Nanobody design against a VOC family protein

The target was a protein of the vicinal oxygen chelate (VOC) family from Alphaproteobacteria, and the binder was a nanobody (VHH). All structures and binding effects described here were predicted by computation, and none was measured.

Target sequence: MSKIYHIAVKVPDVDKAKVFYKNLFGFEELKQSKVRDHTSCHLTDGVIDLAIIQYDSEDSPEAGLSGAGPCIHHFGVEVTDLESSHKQLKEMGCEILSKPGILPIKFRSPFGVVAEISPTGYFDTKHKNG

Starting nanobody: QVQLQESGGGLVQPGGSLRLSCSASGSVRFFGRMGWYRQALGKQRELVANILIYGDTEYIDSVKGRFTISRDNAKNMVYLQMNSLKPEDTAVYFCNAETVKDEDDETGYDYWGQGTQVTVSS

Here is the predicted structure of the unmutated complex.
């Protein structure tokens, strides 16, 4: 059975949002990075990877995929057979949003919801990173 | 630190078959692309076949229909089944793997094996 291991939330200020969630719920920070047009901070409860994402602007390529303003941007599922699942996404009418060879594979369902698939173990929430 | 180790090379007569294997060991868990290159004596290294983590494959024209690339993502293995071998397939075959890229880290790093000799002669 595939399992949800990842949730991404879009926020206006990643540094404020991460402090809010760490103080309120005691989540552990795994990493933070800045890549091109967004800053992301990954927190965890030991099971789920919670990505807190600040885009530089709403004009950023992926900022508006789930609407304007703060939101749950997408969720991620670890699948047991990535190749088979990738083929099934296409067969079931999903739009593949990721470029070839990039993980996770981001897609939009036929009813418009953005999600991702990745191989088992991709979200290593039990591993502490420096 | 990734180490790629090839096996399965050797001497074979024209029309014969060989199966090359490459194992990846070390700290990297996922490779977005794995593949095989070859270098004949006095020539430049050339792509033979690639396979993406999604399962998509690419081959140079001269090996299409004769060579098959596959991978086992759980074991970080890549294989090249070489059928109907010809003297012009004689070369050192190198395993190649590129680390997976993602939205938060677009850096991909290439790793190379030491190579395994394939010789096709009567």
């Amino acid at each position: 059975m595939s399992k949800i291991y990842h949730i991404a939330v879009k926020v206006p200020d990643v540094d404020k949002a991460k402090v809010f969630y760490k103080n309120l719920f005691g989540f552990e920070e795994l990493k933070q990075s800045k890549v091109r047009d967004h800053t992301s901070c990954h927190l965890t409860d030991g099971v789920i990877d919670l990505a807190i994402i600040q885009y530089d602007s709403e004009d950023s390529p992926e900022a508006g995929l789930s609407g304007a303003g703060p939101c749950i941007h997408h969720f991620g599922v670890e699948v047991t057979d990535l190749e088979s699942s990738h083929k099934q996404l296409k067969e079931m009418g999903c739009e593949i949003l990721s470029k070839p060879g990039i993980l996770p594979i981001k897609f939009r369902s036929p009813f418009g919801v953005v999600a991702e698939i990745s191989p088992t173990g991709y979200f290593d929430t039990k591993h502490k990173n420096g | 630190q990734v180490q790629l180790q090839e096996s399965g090379g050797g001497l074979v007569q024209p029309g014969g078959s060989l199966r090359l294997s490459c194992s990846a060991s070390g700290s990297v868990r996922f490779f977005g692309r794995m593949g095989w290159y070859r270098q004949a004596l006095g020539k430049q290294r050339e792509l033979v076949a690639n396979i993406l983590i999604y399962g998509d494959t690419e081959y140079i024209d001269s090996v299409k229909g004769r060579f098959t690339i596959s991978r086992d993502n759980a074991k970080n293995m890549v294989y090249l089944q070489m059928n109907s071998l010809k003297p012009e397939d004689t070369a050192v075959y190198f395993c190649n793997a590129e680390t997976v890229k993602d939205e938060d880290d677009e850096t991909g790093y290439d790793y190379w094996g030491q190579g395994t000799q394939v010789t096709v002669s009567s």

Numbering runs sequentially along each chain, without an antibody scheme. The site on the target took in a helical face around L82 and H86, the stretch from K99 to I105, the segment from P119 to Y122, and a polar strand surface including H38, S40 and H42.

At the start, the binder's CDR1 met target G121 and its neighbours through R29 and F30. In CDR2, I53 and Y54 lay between the target's helix and the loop around target I102. CDR3 ran past target L103 and presented several acidic side chains to the polar surface.

Trial 1. With F30W in CDR1, the predicted association with the target seemed to hold. Binder F30 had rested against target P119, G121 and Y122. The larger tryptophan kept P119 and Y122 and reached L103 in place of G121, while binder R29 lost its hydrogen bond to the target G121 backbone. The patch apparently accepted either aromatic ring, and the starting design remained the running best.

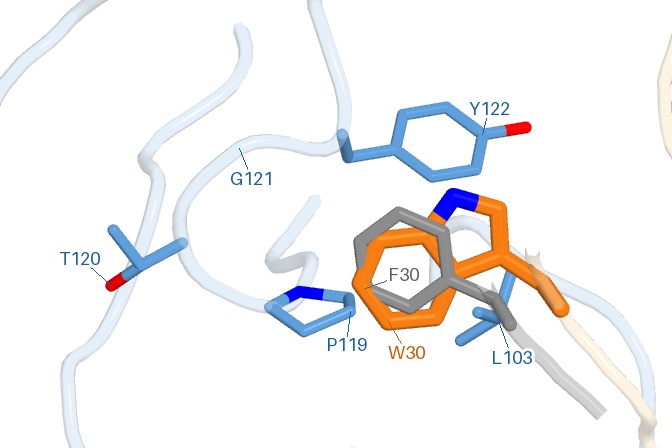
F30W beside target L103, P119, G121 and Y122, with the old side chain in gray, the new one in orange and target residues in blue. The close-ups each come from a single predicted structure, whose polar contacts are dashed; the text counts only contacts that most of the models share.

Trial 2. The modelled interface after F30L and L52F was plausibly less stable. Binder F30 had covered the target's P119 to Y122 patch, and L52 in CDR2 had only grazed target P100. The variant could not be placed reliably, so its contacts were unknown. Losing a ring at 30 or adding bulk at 52 could each have been responsible, and both mutations were dropped.

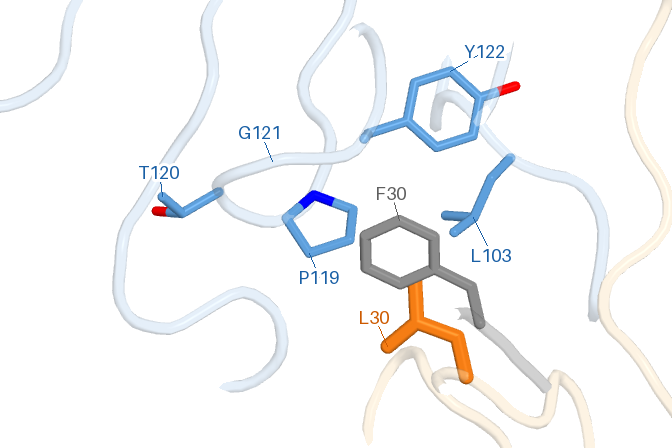
F30L with target L103, P119, G121 and Y122.

Trial 3. Logged V100Q in CDR3. Predicted affinity for the target: improved. The valine had offered only a nonpolar contact with target L103. Glutamine preserved it and added a hydrogen bond to the backbone of target G101. A longer side chain with an amide tip probably suited a loop that exposed both hydrophobic side chains and backbone polar groups. This design became the running best.

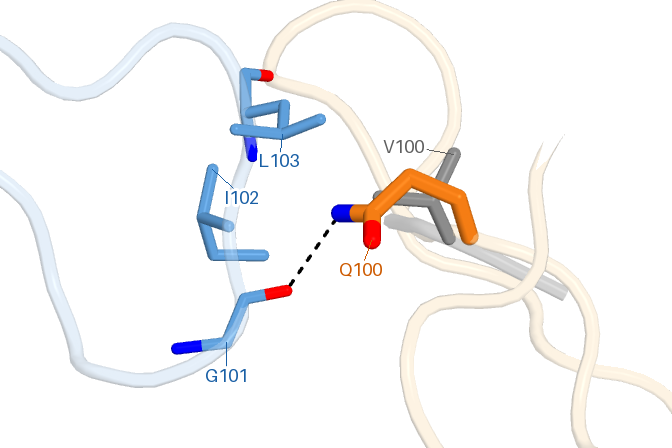
V100Q with target G101, I102 and L103.

Trial 4. Predicted binding, given I53V and E106D, dropped. Each mutation shortened a binder side chain by one carbon. V53 still touched target L82 and L103, and D106 retained the salt bridge to target R36 but lost the glutamate's contact with target I102. Thinner nonpolar packing may have been the cost, although neither mutation was tested alone. The running best was unchanged.

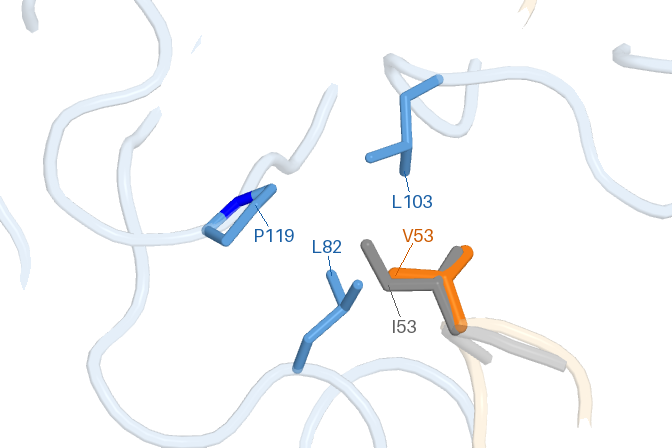
I53V with target L82, L103 and P119.

Trial 5. The likely effect of Y54M and E106Q was that binding got neither stronger nor weaker. Binder Y54 had contacted target H86, G101, L103 and I105 and hydrogen-bonded to the I102 backbone. Methionine gave up that bond and settled against target L82, H86 and I105. Binder Q106 stayed against target I102 without the salt bridge to R36.

Elsewhere, binder I53 lost its contacts with target L82 and L103, binder D104 traded a hydrogen bond to target H42 for contact with V35, and binder R29 bonded to the target Y122 backbone. Gains and losses may have cancelled, and the pair was not carried forward.

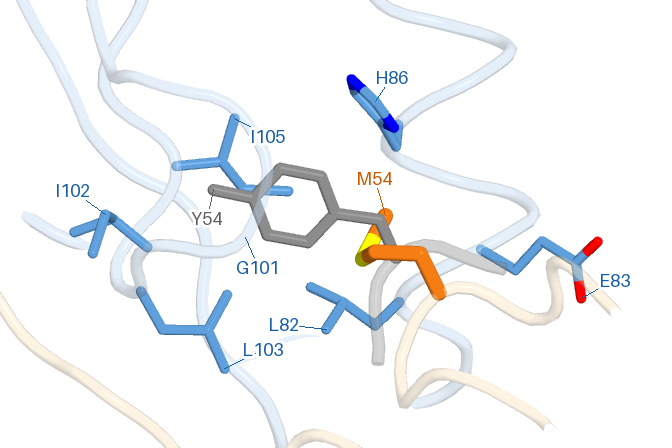
Y54M with target L82, H86, G101, I102, L103 and I105.

Trial 6. With Q100I in place, the target was predicted to be engaged worse than by the running best. Binder Q100 had touched target L103 and hydrogen-bonded to the G101 backbone, whereas the isoleucine variant gave no dependable pose. Like the original valine, isoleucine is branched near the backbone and has no polar tip, which suggested that hydrophobicity alone was insufficient here. Glutamine stayed.

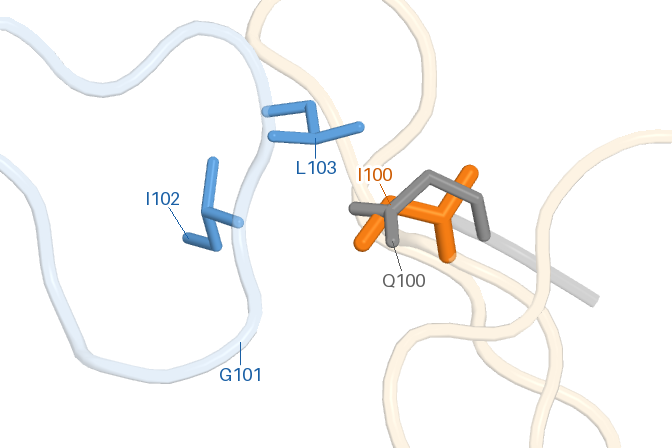
Q100I with target G101, I102 and L103.

Trial 7. With F30W, now on the design carrying Q100, the computed association seemed to hold. Tryptophan met the same target residues as phenylalanine: P119, G121 and Y122. As in trial 1, the extra ring area brought no evident benefit, and F30 was retained.

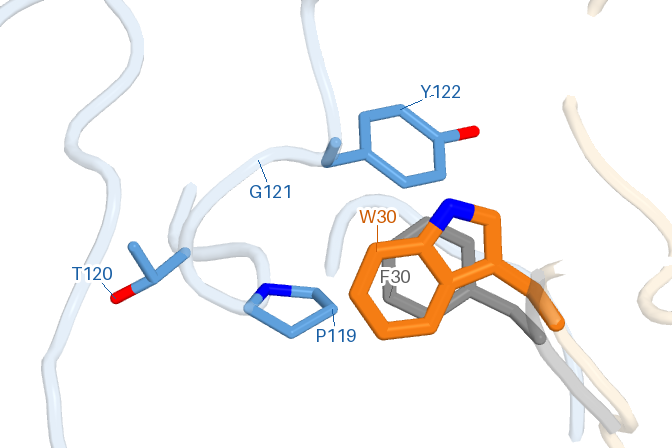
F30W with target P119, T120, G121 and Y122.

Trial 8. The modelled interface after R29E in CDR1 was plausibly as stable as before. The arginine's hydrogen bond to the target G121 backbone gave way to one between glutamate and target T125. Binder F30 also reached T125, and binder D104 gained a salt bridge to target K126. Tolerance of a charge reversal suggested that position 29 did not depend on positive charge. The running best kept R29.

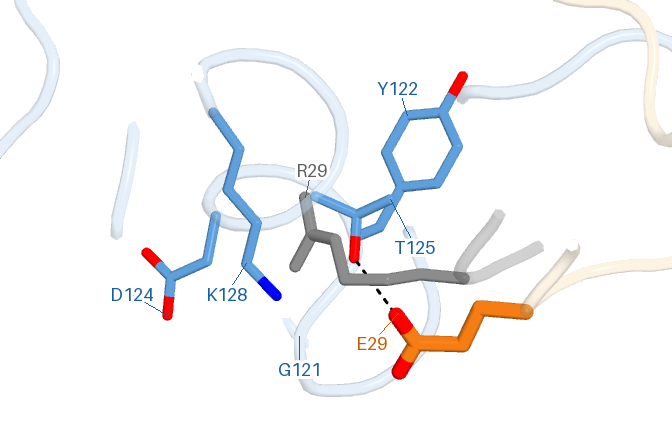
R29E with target G121, Y122, D124, T125 and K128.

Trial 9. Logged K101E and E103S in CDR3. Predicted affinity for the target: improved. Binder K101 had touched target I102 and shared a backbone hydrogen bond with L103, while E101 made no persistent contact. Binder E103 had contacted target P104 and formed a salt bridge with K106, but it also sat close to the acidic target residues E62 and E116. The small, neutral serine lay against target Y122 instead.

The pose shifted as well. Binder L52 came onto target P100 and G101, binder Q100 left target G101 and L103 for I102, and binder E106 lost its salt bridge to target R36. Relief of charge repulsion was a reasonable explanation, but it could not be separated from the change at 101 or the new pose. Both mutations entered the running best.

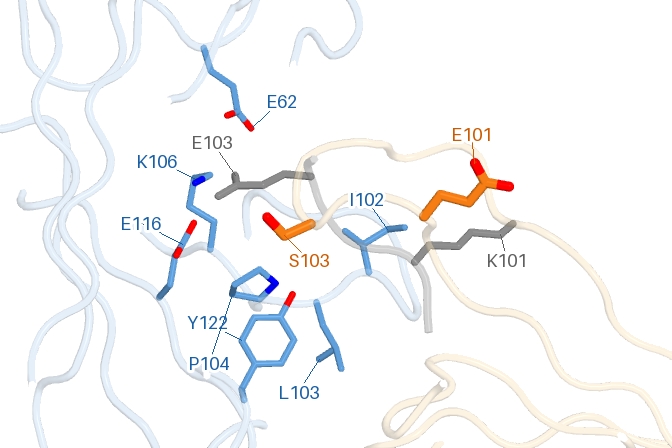
E103S and K101E with target E62, I102, L103, K106, E116 and Y122.

Trial 10. Predicted binding, given G32L and S103R, dropped sharply. Binder G32 in CDR1 had hardly reached target G101, and leucine there contacted target L103. Binder R103 kept the serine's contact with target Y122 and added a salt bridge to D49.

Binder Q100 exchanged its contact with target I102 for a hydrogen bond to Y122. Binder D104 gained target S33 and H42, while binder D102 lost S33 and F30 lost target G121. The new contacts did not account for so large a decline, though either bulky side chain may have disturbed the loops. Neither mutation was kept.

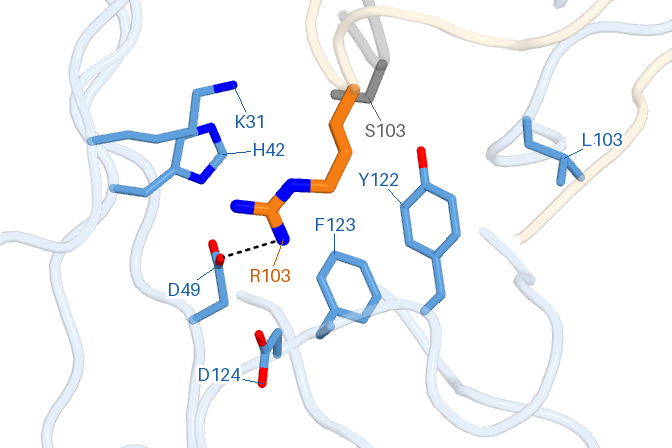
S103R with target K31, H42, D49, L103 and Y122.

Trial 11. The likely effect of R29M and D104Y was that binding got much weaker. Binder M29 lost the arginine's bond to the target G121 backbone and found no lasting partner. Binder D104 had lain against target H38, but tyrosine sat by target E62 and K106 in a shifted pose. Binder D102 lost its hydrogen bond to target S33, and binder E106 moved away from the like charge of target E62. Since position 29 had tolerated glutamate, a poor fit of the large ring at the polar surface was the likelier cause, though unproven. The pair was discarded.

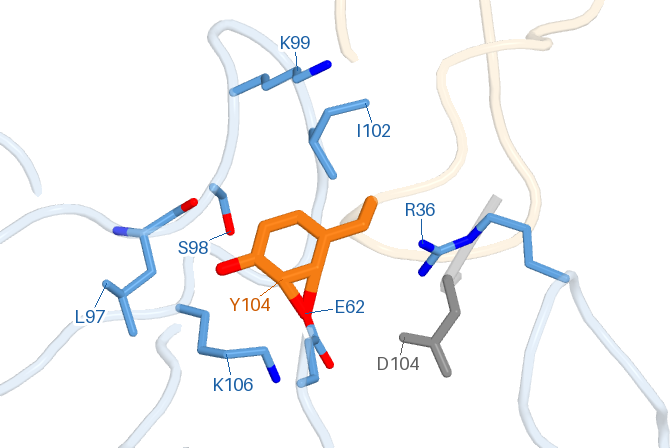
D104Y with target R36, E62, K99, I102 and K106, the old binder laid onto the new pose.

Trial 12. With G32H in place, the target was predicted to be engaged far worse than by the running best. Histidine pressed against target G101, which the glycine had only brushed. Binder Y54 gained target P100, binder Q100 regained target L103, and binder E106 drew away from target E62. None of this explained the decline. Together with trial 10, this single mutation suggested that position 32 needed the small size or backbone freedom of glycine, which was retained.

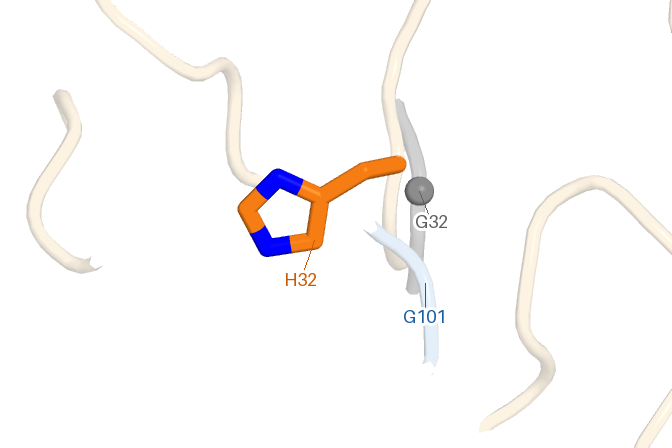
G32H with target G101.

Trial 13. With G55Q and G108T, the predicted association seemed to improve. Binder G55 in CDR2 had scarcely touched target E83, and glutamine extended far enough to rest against it. In CDR3, G108 had made no stable contact, and threonine just grazed target I102. Binder D104 lost its packing against target H38. Added contact with the helix may have helped, as may a less flexible CDR3, but the two effects were not separated. Both mutations were carried into the running best.

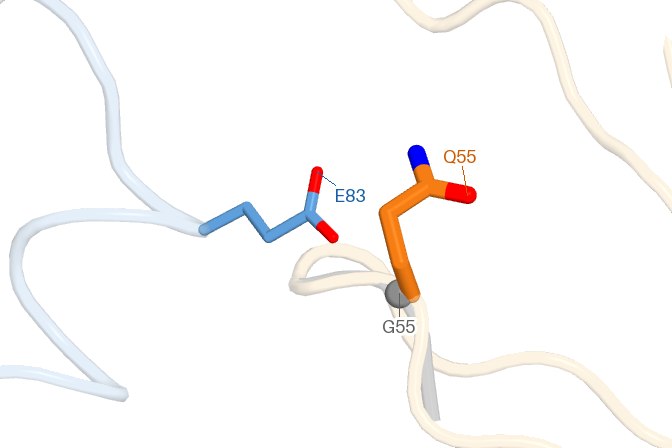
G55Q with target E83.

Trial 14. The modelled interface after F30V and S103V was plausibly less stable. Binder V30 touched only target Y122, giving up the phenylalanine's contacts with P119 and G121, and binder R29 lost its bond to the G121 backbone. Binder V103 extended the serine's contact with target Y122 to F123 and K126. Reduced coverage at position 30 may have outweighed that gain, although the change at 103 could also have hurt. The running best stood.

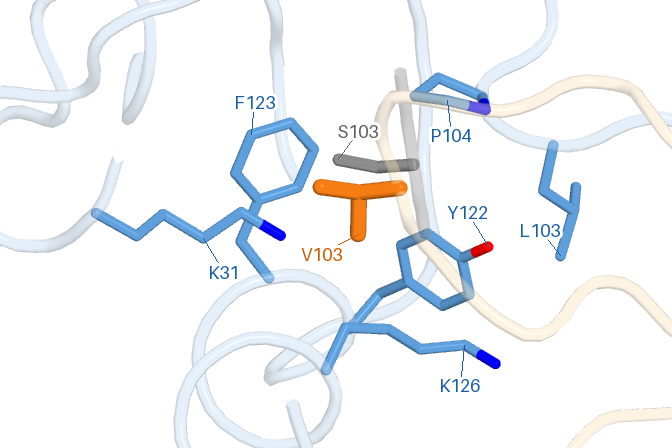
S103V with target L103, P104, Y122, F123 and K126.

Trial 15. Logged R29Q and Y54K. Predicted affinity for the target: greatly worsened. Binder R29 had bonded to the target G121 backbone, while Y54 had nestled among target L82, H86, G101 and I105 and hydrogen-bonded to the G101 backbone. No trustworthy pose emerged for the variant. Uncharged methionine had been tolerated at 54 in trial 5, so placing a charge in this largely nonpolar pocket was a plausible cause, without clearing R29Q. Both were dropped.

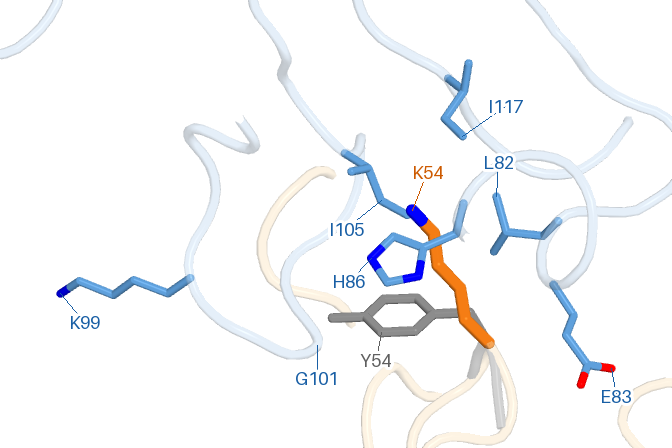
Y54K with target L82, E83, H86, G101 and I105, the variant laid onto the earlier design's pose.

Trial 16. Predicted binding, given F30I and Q55K, dropped. Like valine before it, binder I30 contacted only target Y122, and binder R29 again lost its bond to target G121. Binder K55 kept the glutamine's contact with target E83 and added a salt bridge, yet the pair still fared worse. Poorer coverage of target P119 and G121 would fit the earlier variants at 30, but the lysine's own effect remained unknown. Neither mutation was adopted.

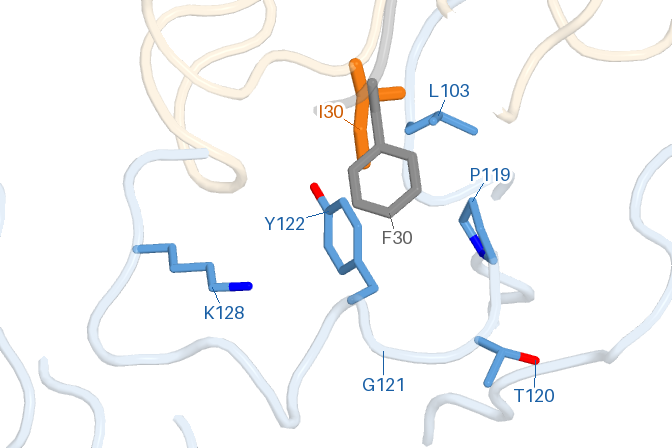
F30I with target L103, P119, G121 and Y122.

The best design overall came from trial 13 and carried G55Q, V100Q, K101E, E103S and G108T. It was predicted to bind far better than the start, with a confidently modelled interface.

Final nanobody: QVQLQESGGGLVQPGGSLRLSCSASGSVRFFGRMGWYRQALGKQRELVANILIYQDTEYIDSVKGRFTISRDNAKNMVYLQMNSLKPEDTAVYFCNAETQEDSDDETTYDYWGQGTQVTVSS

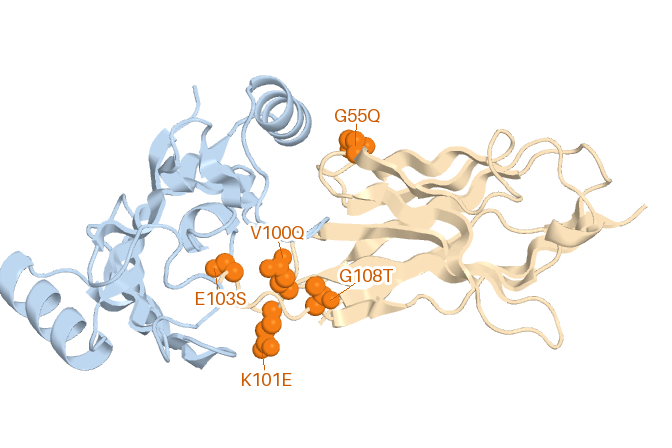
The whole final complex, with the target in pale blue, the binder in pale orange and the side chains that differ from the start as orange spheres.

Against this target, the predictions favored an aromatic ring at binder position 30, covering target P119, G121 and Y122, and glycine at 32. In CDR2 they favored nonpolar contact from L52 to target P100 and G101 and from I53 to target L82 and L103, with a large uncharged residue at 54 beside target H86 and I105. Glutamine at 55, against target E83, was favored together with threonine at 108.

In CDR3 they favored glutamine at 100, which in the final model touched target I102 and hydrogen-bonded to the L103 backbone, and a small neutral residue at 103 against target Y122, paired with E101. Aspartates served the polar surface: binder D102 formed a salt bridge with target K31, and binder D104 hydrogen-bonded to target S33, H38 and H42. Binder E106 still sat near the like charge of target E62.

The clearest changes to avoid were bulk at 32 and branched hydrophobic residues at 100. On evidence from paired mutations only, the predictions also disfavored aliphatic residues at 30, lysine at 54, tyrosine at 104 and an acid at 103 near target E62 and E116. An added salt bridge did not by itself signal better predicted binding.